Interviewer: What is the target, and where does the binder sit?

Designer: It is holo-[acyl-carrier-protein] synthase from a Clostridiales bacterium. The site is mostly a face of beta strands, against which a 94-residue minibinder lays two helices. The structures are models, so every effect on binding is a prediction, not a measurement.

Interviewer: The target sequence is: MIKGLGLDLCEISRMDKLLENDRFLNRFFTEAEAGYIRSKGKTAGQTAAGIYAAKEALAKALGTGITFDLKEIEVVHDEAGKPGYRLTGKAAEMSGGDHFLLSVSHDGGISAAVCVREQEH

The starting binder, our first parent sequence, is: MAEKKYTDAEKALVQNAAVLIALLANKKGKVTITAKAGGKTYDFEAKKPKSKEGQEKVEEIIKKLFEIADQGLDLTLTIRAGKKKVIELILRNQ

This is the structural model for those sequences.
């Protein structure tokens, strides 16, 4: 059963600007995410925008707004590059053991993320 | 109600459509979406996806596409910018 969903769009150029120093990156991204973003070179802003949008989309799918640290919503990638979520802290508690599906794509200067919250039996 | 009704194919189709709708509406300003299932046609419009209202509209469309997919019928989604077909997604429900 689909219990929630969220969509978020993040401008890549805004993220390029925010990444000119480490302050934004350290505030909203885990060390693993920051390492992944930095590894992307010229596409770091696009990657960060996608990760940031994915965090916001999950917060919307929870239906509570952002009442916890966005670092508690960690975006991870498998060896094929497929994105997914790892939740900790309050975000994990609010998830109730549900599954969160993630889709991310980029076009037209925008990264878009869709999160679908699915109840497990 | 507790039973999972969506196959992996249905979830992938709706999630991919959702991302494409948002990106295309941003790039083109406005898109229309036609869903056809079981001889019925459902029409939607998405615009201003950077705004709160536009995002909420796309989320509503996604929810309705899941509801249509839940019927277990073949589903065709067409996304248009103006009169130009940009993308067609087909789900064969087996």
């Amino acid at each position: 059963m689909i219990k929630g969903l969220g969509l978020d769009l993040c401008e890549i150029s805004r993220m390029d600007k925010l990444l000119e120093n480490d302050r934004f990156l350290n505030r909203f991204f885990t060390e693993a995410e920051a390492g992944y973003i930095r590894s992307k070179g010229k596409t770091a802003g696009q990657t960060a925008a996608g990760i940031y949008a994915a965090k916001e989309a999950l917060a919307k799918a929870l239906g509570t707004g952002i009442t916890f640290d966005l670092k508690e919503i960690e975006v991870v990638h498998d060896e094929a590059g497929k994105p997914g979520y790892r939740l900790t802290g309050k975000a994990a508690e609010m998830s109730g053991g549900d599954h969160f599906l993630l889709s991310v794509s980029h076009d037209g200067g925008i990264s878009a993320a869709v999160c679908v919250r699915e109840q497990e039996h | 109600m507790a039973e999972k009704k969506y196959t992996d194919a249905e979830k992938a189709l709706v999630q991919n459509a959702a991302v494409l709708i948002a990106l295309l509406a941003n790039k083109k300003g406005k898109v229309t979406i036609t869903a056809k299932a079981g001889g019925k046609t459902y029409d939607f419009e998405a615009k201003k996806p950077k705004s709160k209202e536009g995002q909420e509209k796309v989320e509503e469309i996604i929810k309705k596409l899941f509801e249509i997919a839940d019927q277990g019928l073949d589903l065709t989604l067409t996304i248009r910018a103006g009169k130009k077909k940009v993308i067609e997604l087909i789900l064969r429900n087996q």

Give me a call on mutating binder valine 58 and lysine 63 both to leucine: keep, cut, or indifferent?

Designer: Keep; predicted binding improves, and this variant becomes the parent sequence. Position 58 still meets target Leu7. Lys63 only grazes target Leu5, whereas Leu63 rests against it, as binder Phe66 now does too. Fuller hydrophobic cover of this strand probably helps, though neither mutation can be credited alone.

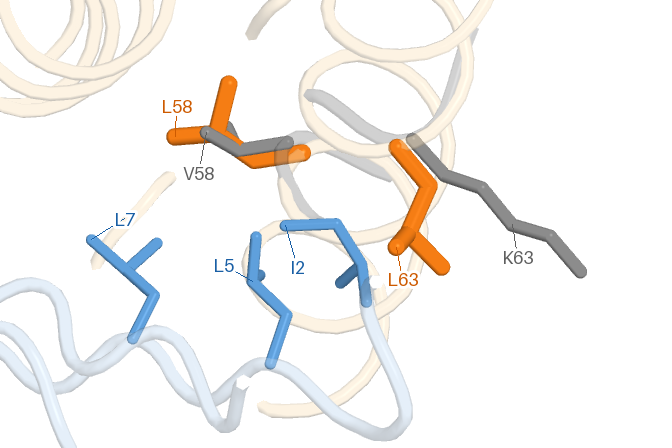
Valine 58 and lysine 63 to leucine near target Ile2, Leu5 and Leu7, with old side chains gray, new ones orange and target residues blue. Dashes in these pictures mark polar contacts in a single prediction; the discussion ignores those that don't recur across predictions.

Interviewer: Evaluate tyrosine 6 to leucine with proline 49 to glycine.

Designer: It probably underperforms the parent sequence, which stays. Position 6 loses target Ile2, and Gly49 hardly reaches target Leu9, where proline sits. Binder Gln15 and Asn16 gain contacts, but binder Leu63 leaves target Leu5. Glycine may also loosen its loop.

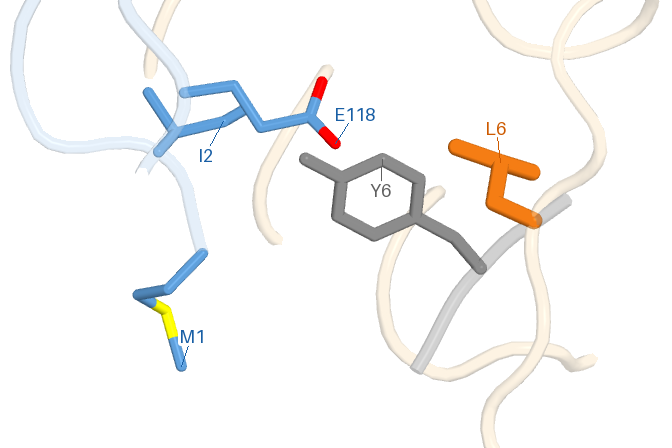
Tyrosine 6 to leucine, with target Met1, Ile2 and Glu118.

Interviewer: Does glutamine 55 to alanine with phenylalanine 66 to leucine compromise recognition?

Designer: Yes, predicted recognition suffers badly, so both are dropped. In the parent sequence, Gln55 touches target Leu7 and hydrogen-bonds to target Lys60, while Phe66 covers target Ile2, Leu5 and Val116. Both replacements are smaller, but the variant cannot be placed reliably, so its contacts are unknown.

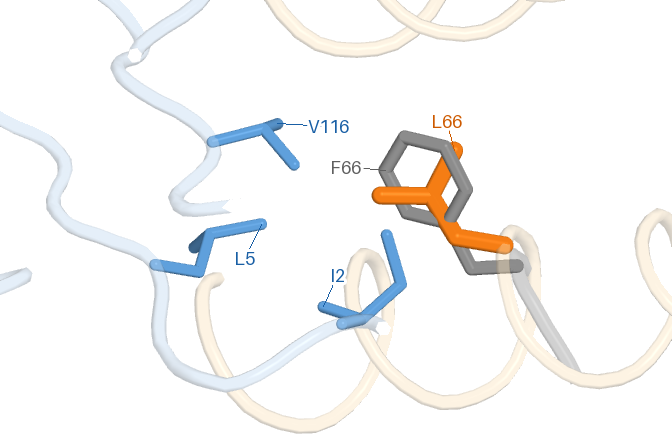
Phenylalanine 66 to leucine, with target Ile2, Leu5 and Val116.

Interviewer: Keep, cut, or indifferent on tyrosine 6 to glutamate with lysine 50 to phenylalanine?

Designer: Cut; modeled binding worsens. Glu6 gives up target Ile2 and brings a negative charge near target Glu118. Phe50 lies against target Leu9, Glu11 and Ile110, but cannot make lysine's salt bridge to that glutamate. The less favorable charges may outweigh the added hydrophobic contact.

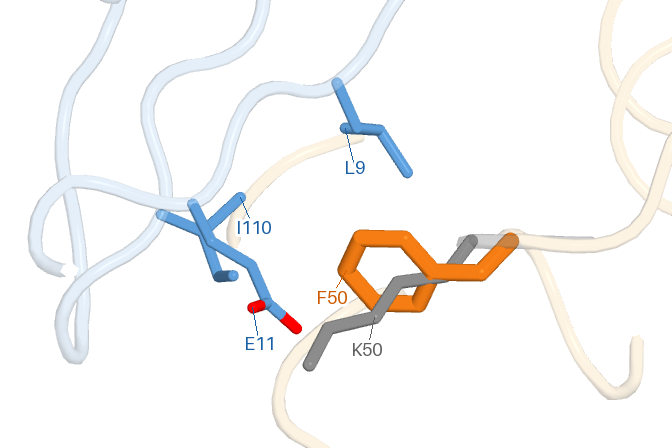
Lysine 50 to phenylalanine, with target Leu9, Glu11 and Ile110.

Interviewer: How does leucine 58 to lysine with glutamate 59 to threonine compare with the parent sequence?

Designer: It probably underperforms by a wide margin, and is discarded. Beforehand, Leu58 meets target Leu7, while Glu59 runs along target Leu5 through Leu7, hydrogen-bonds to the Leu7 backbone and pairs with target Lys60. No trustworthy arrangement emerges afterward, so a penalty for putting lysine's charge against leucine is only a guess.

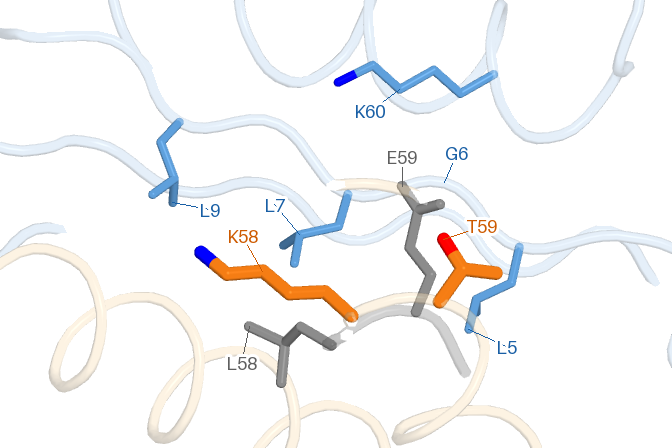
Leucine 58 to lysine and glutamate 59 to threonine, with target Leu5, Leu7 and Lys60.

Interviewer: Is recognition compromised by tyrosine 6 to phenylalanine with glutamine 55 to leucine?

Designer: Yes, it is predicted to weaken, so the parent sequence stands. Phe6 loses target Ile2, and Leu55 keeps target Leu7 but cannot hydrogen-bond to target Lys60. Contacts with target Val114 and Val116 also disappear, as does the salt bridge to target Glu11. Either mutation could be responsible.

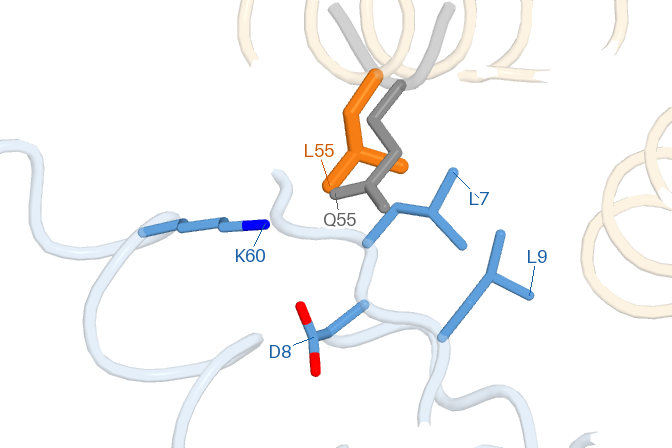
Glutamine 55 to leucine, with target Leu7, Asp8, Leu9 and Lys60.

Interviewer: Give me a call on lysine 27 to arginine with isoleucine 62 to valine.

Designer: Indifferent; computed binding is flat, and neither is carried forward. Arg27 preserves the salt bridge to target Asp107, and Val62 still reaches target Leu5. These conservative replacements appear to do the same jobs as the originals.

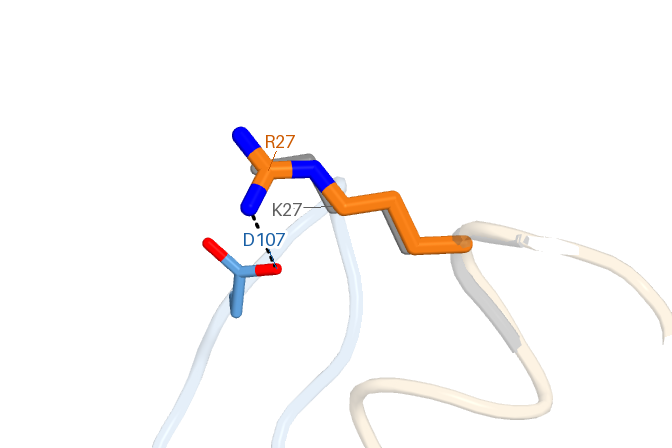
Lysine 27 to arginine, with target Asp107.

Interviewer: Evaluate alanine 12 to glutamine with glutamine 15 to valine.

Designer: It probably outperforms the parent sequence by far, and replaces it. Ala12 has no lasting contact, but Gln12 hydrogen-bonds to the backbone of target Leu102. One helical turn along, Gln15 touches target Leu101 and Val116, whereas Val15 nestles among target Leu101, Ser103 and Val114. Binder Asp8 also gains a hydrogen bond to target His99, though it nears the like-charged target Glu118. A compact hydrophobic side chain beside new hydrogen bonds seems to outweigh the loss of binder Tyr6's contact and binder Glu59's bond to the target backbone.

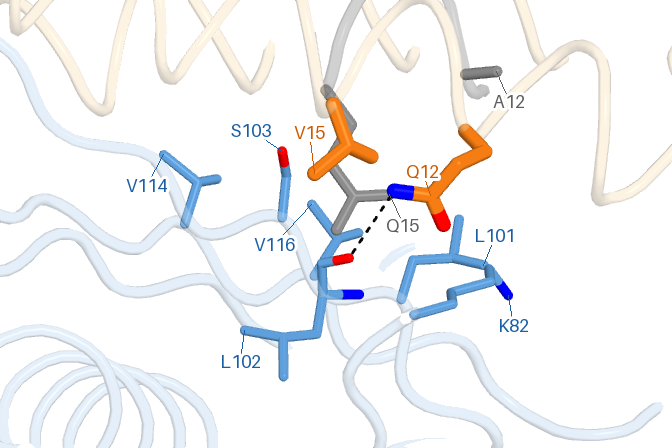
Alanine 12 to glutamine and glutamine 15 to valine, with target Leu101, Leu102, Ser103 and Val114.

Interviewer: Does glutamine 12 to phenylalanine with asparagine 26 to histidine compromise recognition?

Designer: Yes, severely in the prediction, so neither stays. Phe12 only brushes target Lys82, and its ring cannot hydrogen-bond to target Leu102. Binder Asp8 also lets go of target His99. His26 meets target Leu9 and Ile110 more fully than asparagine does, but that apparently cannot offset the missing polar contacts.

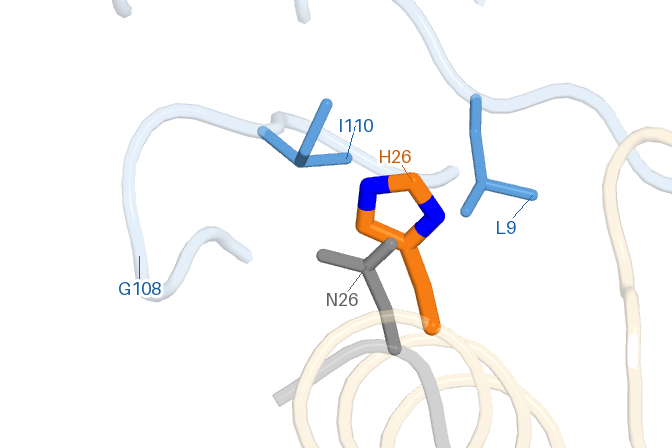
Asparagine 26 to histidine, with target Leu9, Gly108 and Ile110.

Interviewer: Proline 49 to tryptophan with glutamate 59 to leucine: keep, cut, or indifferent?

Designer: Cut; expected binding worsens. Trp49 spreads beyond target Leu9 onto target Leu7 and Asp8, and position 59 touches target Leu5 either way. However, binder Asp8 loses target His99 and binder Val19 loses target Ala112. The bulky ring might shift how the first helix sits.

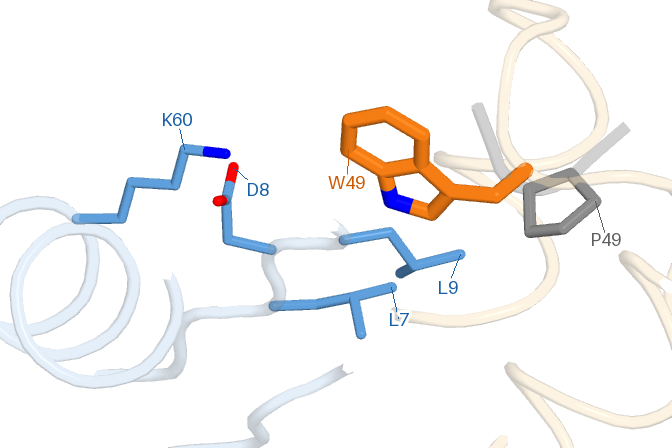
Proline 49 to tryptophan, with target Leu7, Asp8, Leu9 and Lys60.

Interviewer: Weigh proline 49 to glycine with lysine 50 to glutamate against the parent sequence.

Designer: It probably underperforms, and is set aside. These loop positions lose their hold on target Leu9 and Ile110, along with the salt bridge to target Glu11. Added flexibility and a reversed charge plausibly both discourage contact here.

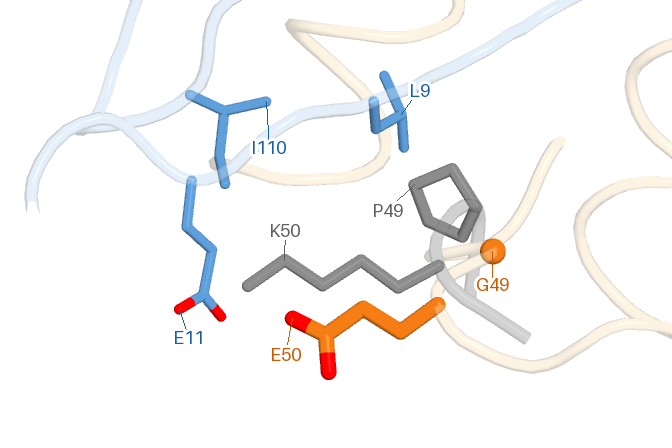
Proline 49 to glycine and lysine 50 to glutamate, with target Leu9, Glu11 and Ile110.

Interviewer: Does mutating glutamine 12 and asparagine 16 both to alanine compromise recognition?

Designer: Yes, modeled recognition is far poorer, and the parent sequence remains. The hydrogen bonds from Gln12 to target Leu102 and from Asn16 to target Ser103 vanish. The binder settles differently, with Ala12 skimming target Ile2 and Val116, and Ala16 against target Val114. Because hydrogen bonds are directional, this pair may align the helix on the sheet.

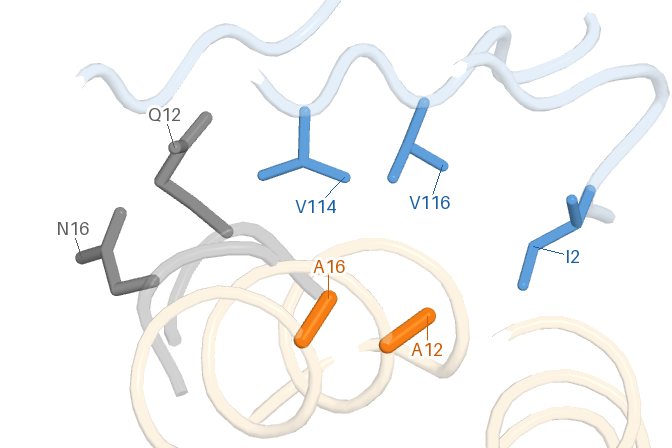
Glutamine 12 and asparagine 16 to alanine, with the old binder overlaid on the new pose near target Ile2, Val114 and Val116.

Interviewer: What is your call on glutamine 55 and isoleucine 62 both to leucine?

Designer: Keep; predicted binding improves, giving a new parent sequence. Leu55 retains target Leu7 without the hydrogen bond to target Lys60, while position 62 trades target Val114 for target Leu5 and Leu7. Binder Glu59 regains its bond to the target backbone, though binder Lys50 loses its salt bridge. Since Leu55 also appears in an unfavorable variant, the benefit may come from Leu62 or depend on the surrounding mutations.

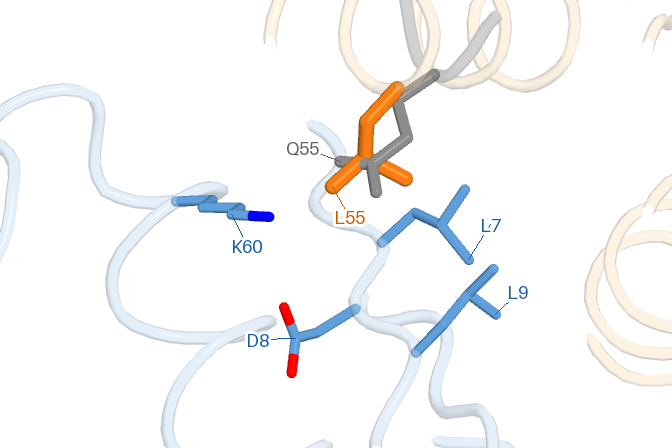
Glutamine 55 to leucine, with target Leu7, Asp8, Leu9 and Lys60.

Interviewer: Evaluate glutamate 60 to lysine with threonine 76 to isoleucine.

Designer: It probably matches the parent sequence, which is retained. Neither binder position, one in the second helix and one in a strand, steadily touches the target before or after. Binder Glu59 picks up target Gly6, to no evident benefit.

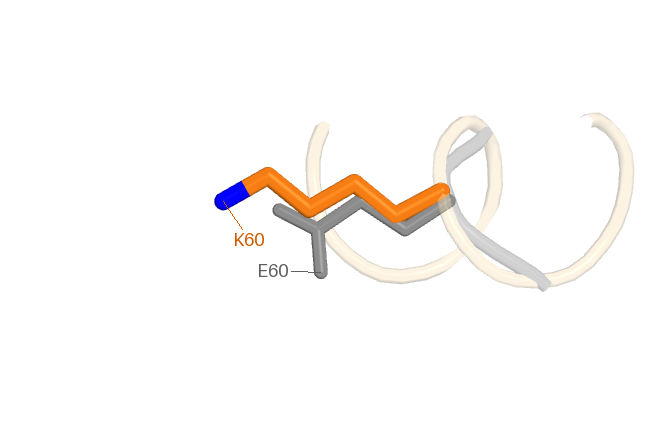
Binder glutamate 60 to lysine, with no target residue near enough to draw.

Interviewer: Is recognition compromised by valine 15 to leucine with alanine 18 to glutamate?

Designer: Yes, it is expected to fall sharply, so both are rejected. Val15 and Ala18 both sit against target Val114, with Val15 also meeting target Leu101 and Ser103. Extra bulk and charge may not fit there, but without a dependable placement for the variant, that remains inference.

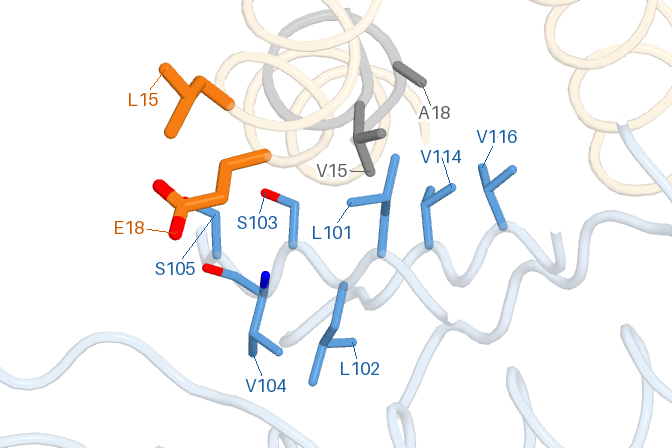
Valine 15 to leucine and alanine 18 to glutamate, overlaid on the earlier pose near target Leu101, Ser103 and Val114.

Interviewer: Keep, cut, or indifferent on glutamate 3 to lysine with phenylalanine 66 to alanine?

Designer: Indifferent; computed binding is about level, so the parent sequence stays. Position 3 has no stable contact either way. Phe66 covers target Ile2, Leu101 and Val116, whereas Ala66 merely grazes target Ile2 and Leu5. The contacts do not explain why that loss is tolerated.

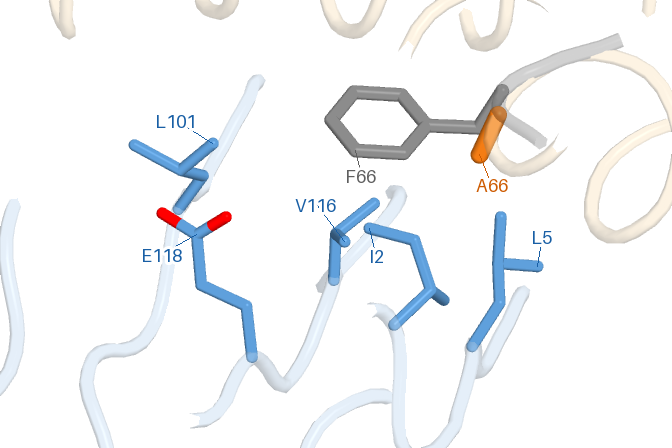
Phenylalanine 66 to alanine, with target Ile2, Leu5, Leu101 and Val116.

Interviewer: Which design comes out best overall?

Designer: The one carrying Gln12, Val15, Leu55, Leu58, Leu62 and Leu63. It is predicted to bind far better than the start, with a confidently modeled interface.

Its sequence is: MAEKKYTDAEKQLVVNAAVLIALLANKKGKVTITAKAGGKTYDFEAKKPKSKEGLEKLEEILLKLFEIADQGLDLTLTIRAGKKKVIELILRNQ

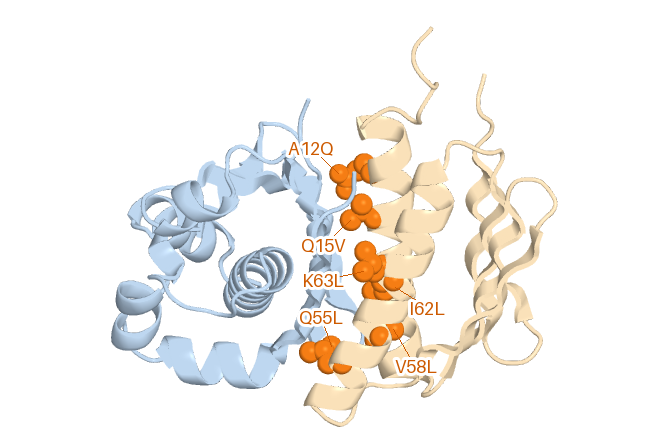
The whole final complex, with the target pale blue, the binder pale orange and side chains that differ from the start as orange spheres.

Interviewer: So what does this target want from a binder?

Designer: On the first helix, the predictions favor hydrogen-bonding side chains at 12 and 16, reaching the target's Leu102 backbone and Ser103, beside compact nonpolar ones at 15 and 18 over target Val114. Binder Val19 and Leu23 extend that surface, though no variant tests them. Either lysine or arginine at 27 suits target Asp107.

On the second helix, they favor leucines at 55, 58, 62 and 63 along target Leu5 and Leu7, with Glu59 supplying polar contacts. The ring at 66 appears dispensable in the best design despite its broad contact. In the loop, they favor retaining Pro49 and Lys50.

The predictions argue against stripping the hydrogen bonds at 12 and 16, adding bulk or charge at 15 and 18, placing lysine at 58, or putting glycine or tryptophan at 49. Every variant pairs two mutations, so each of these single-position preferences is an inference.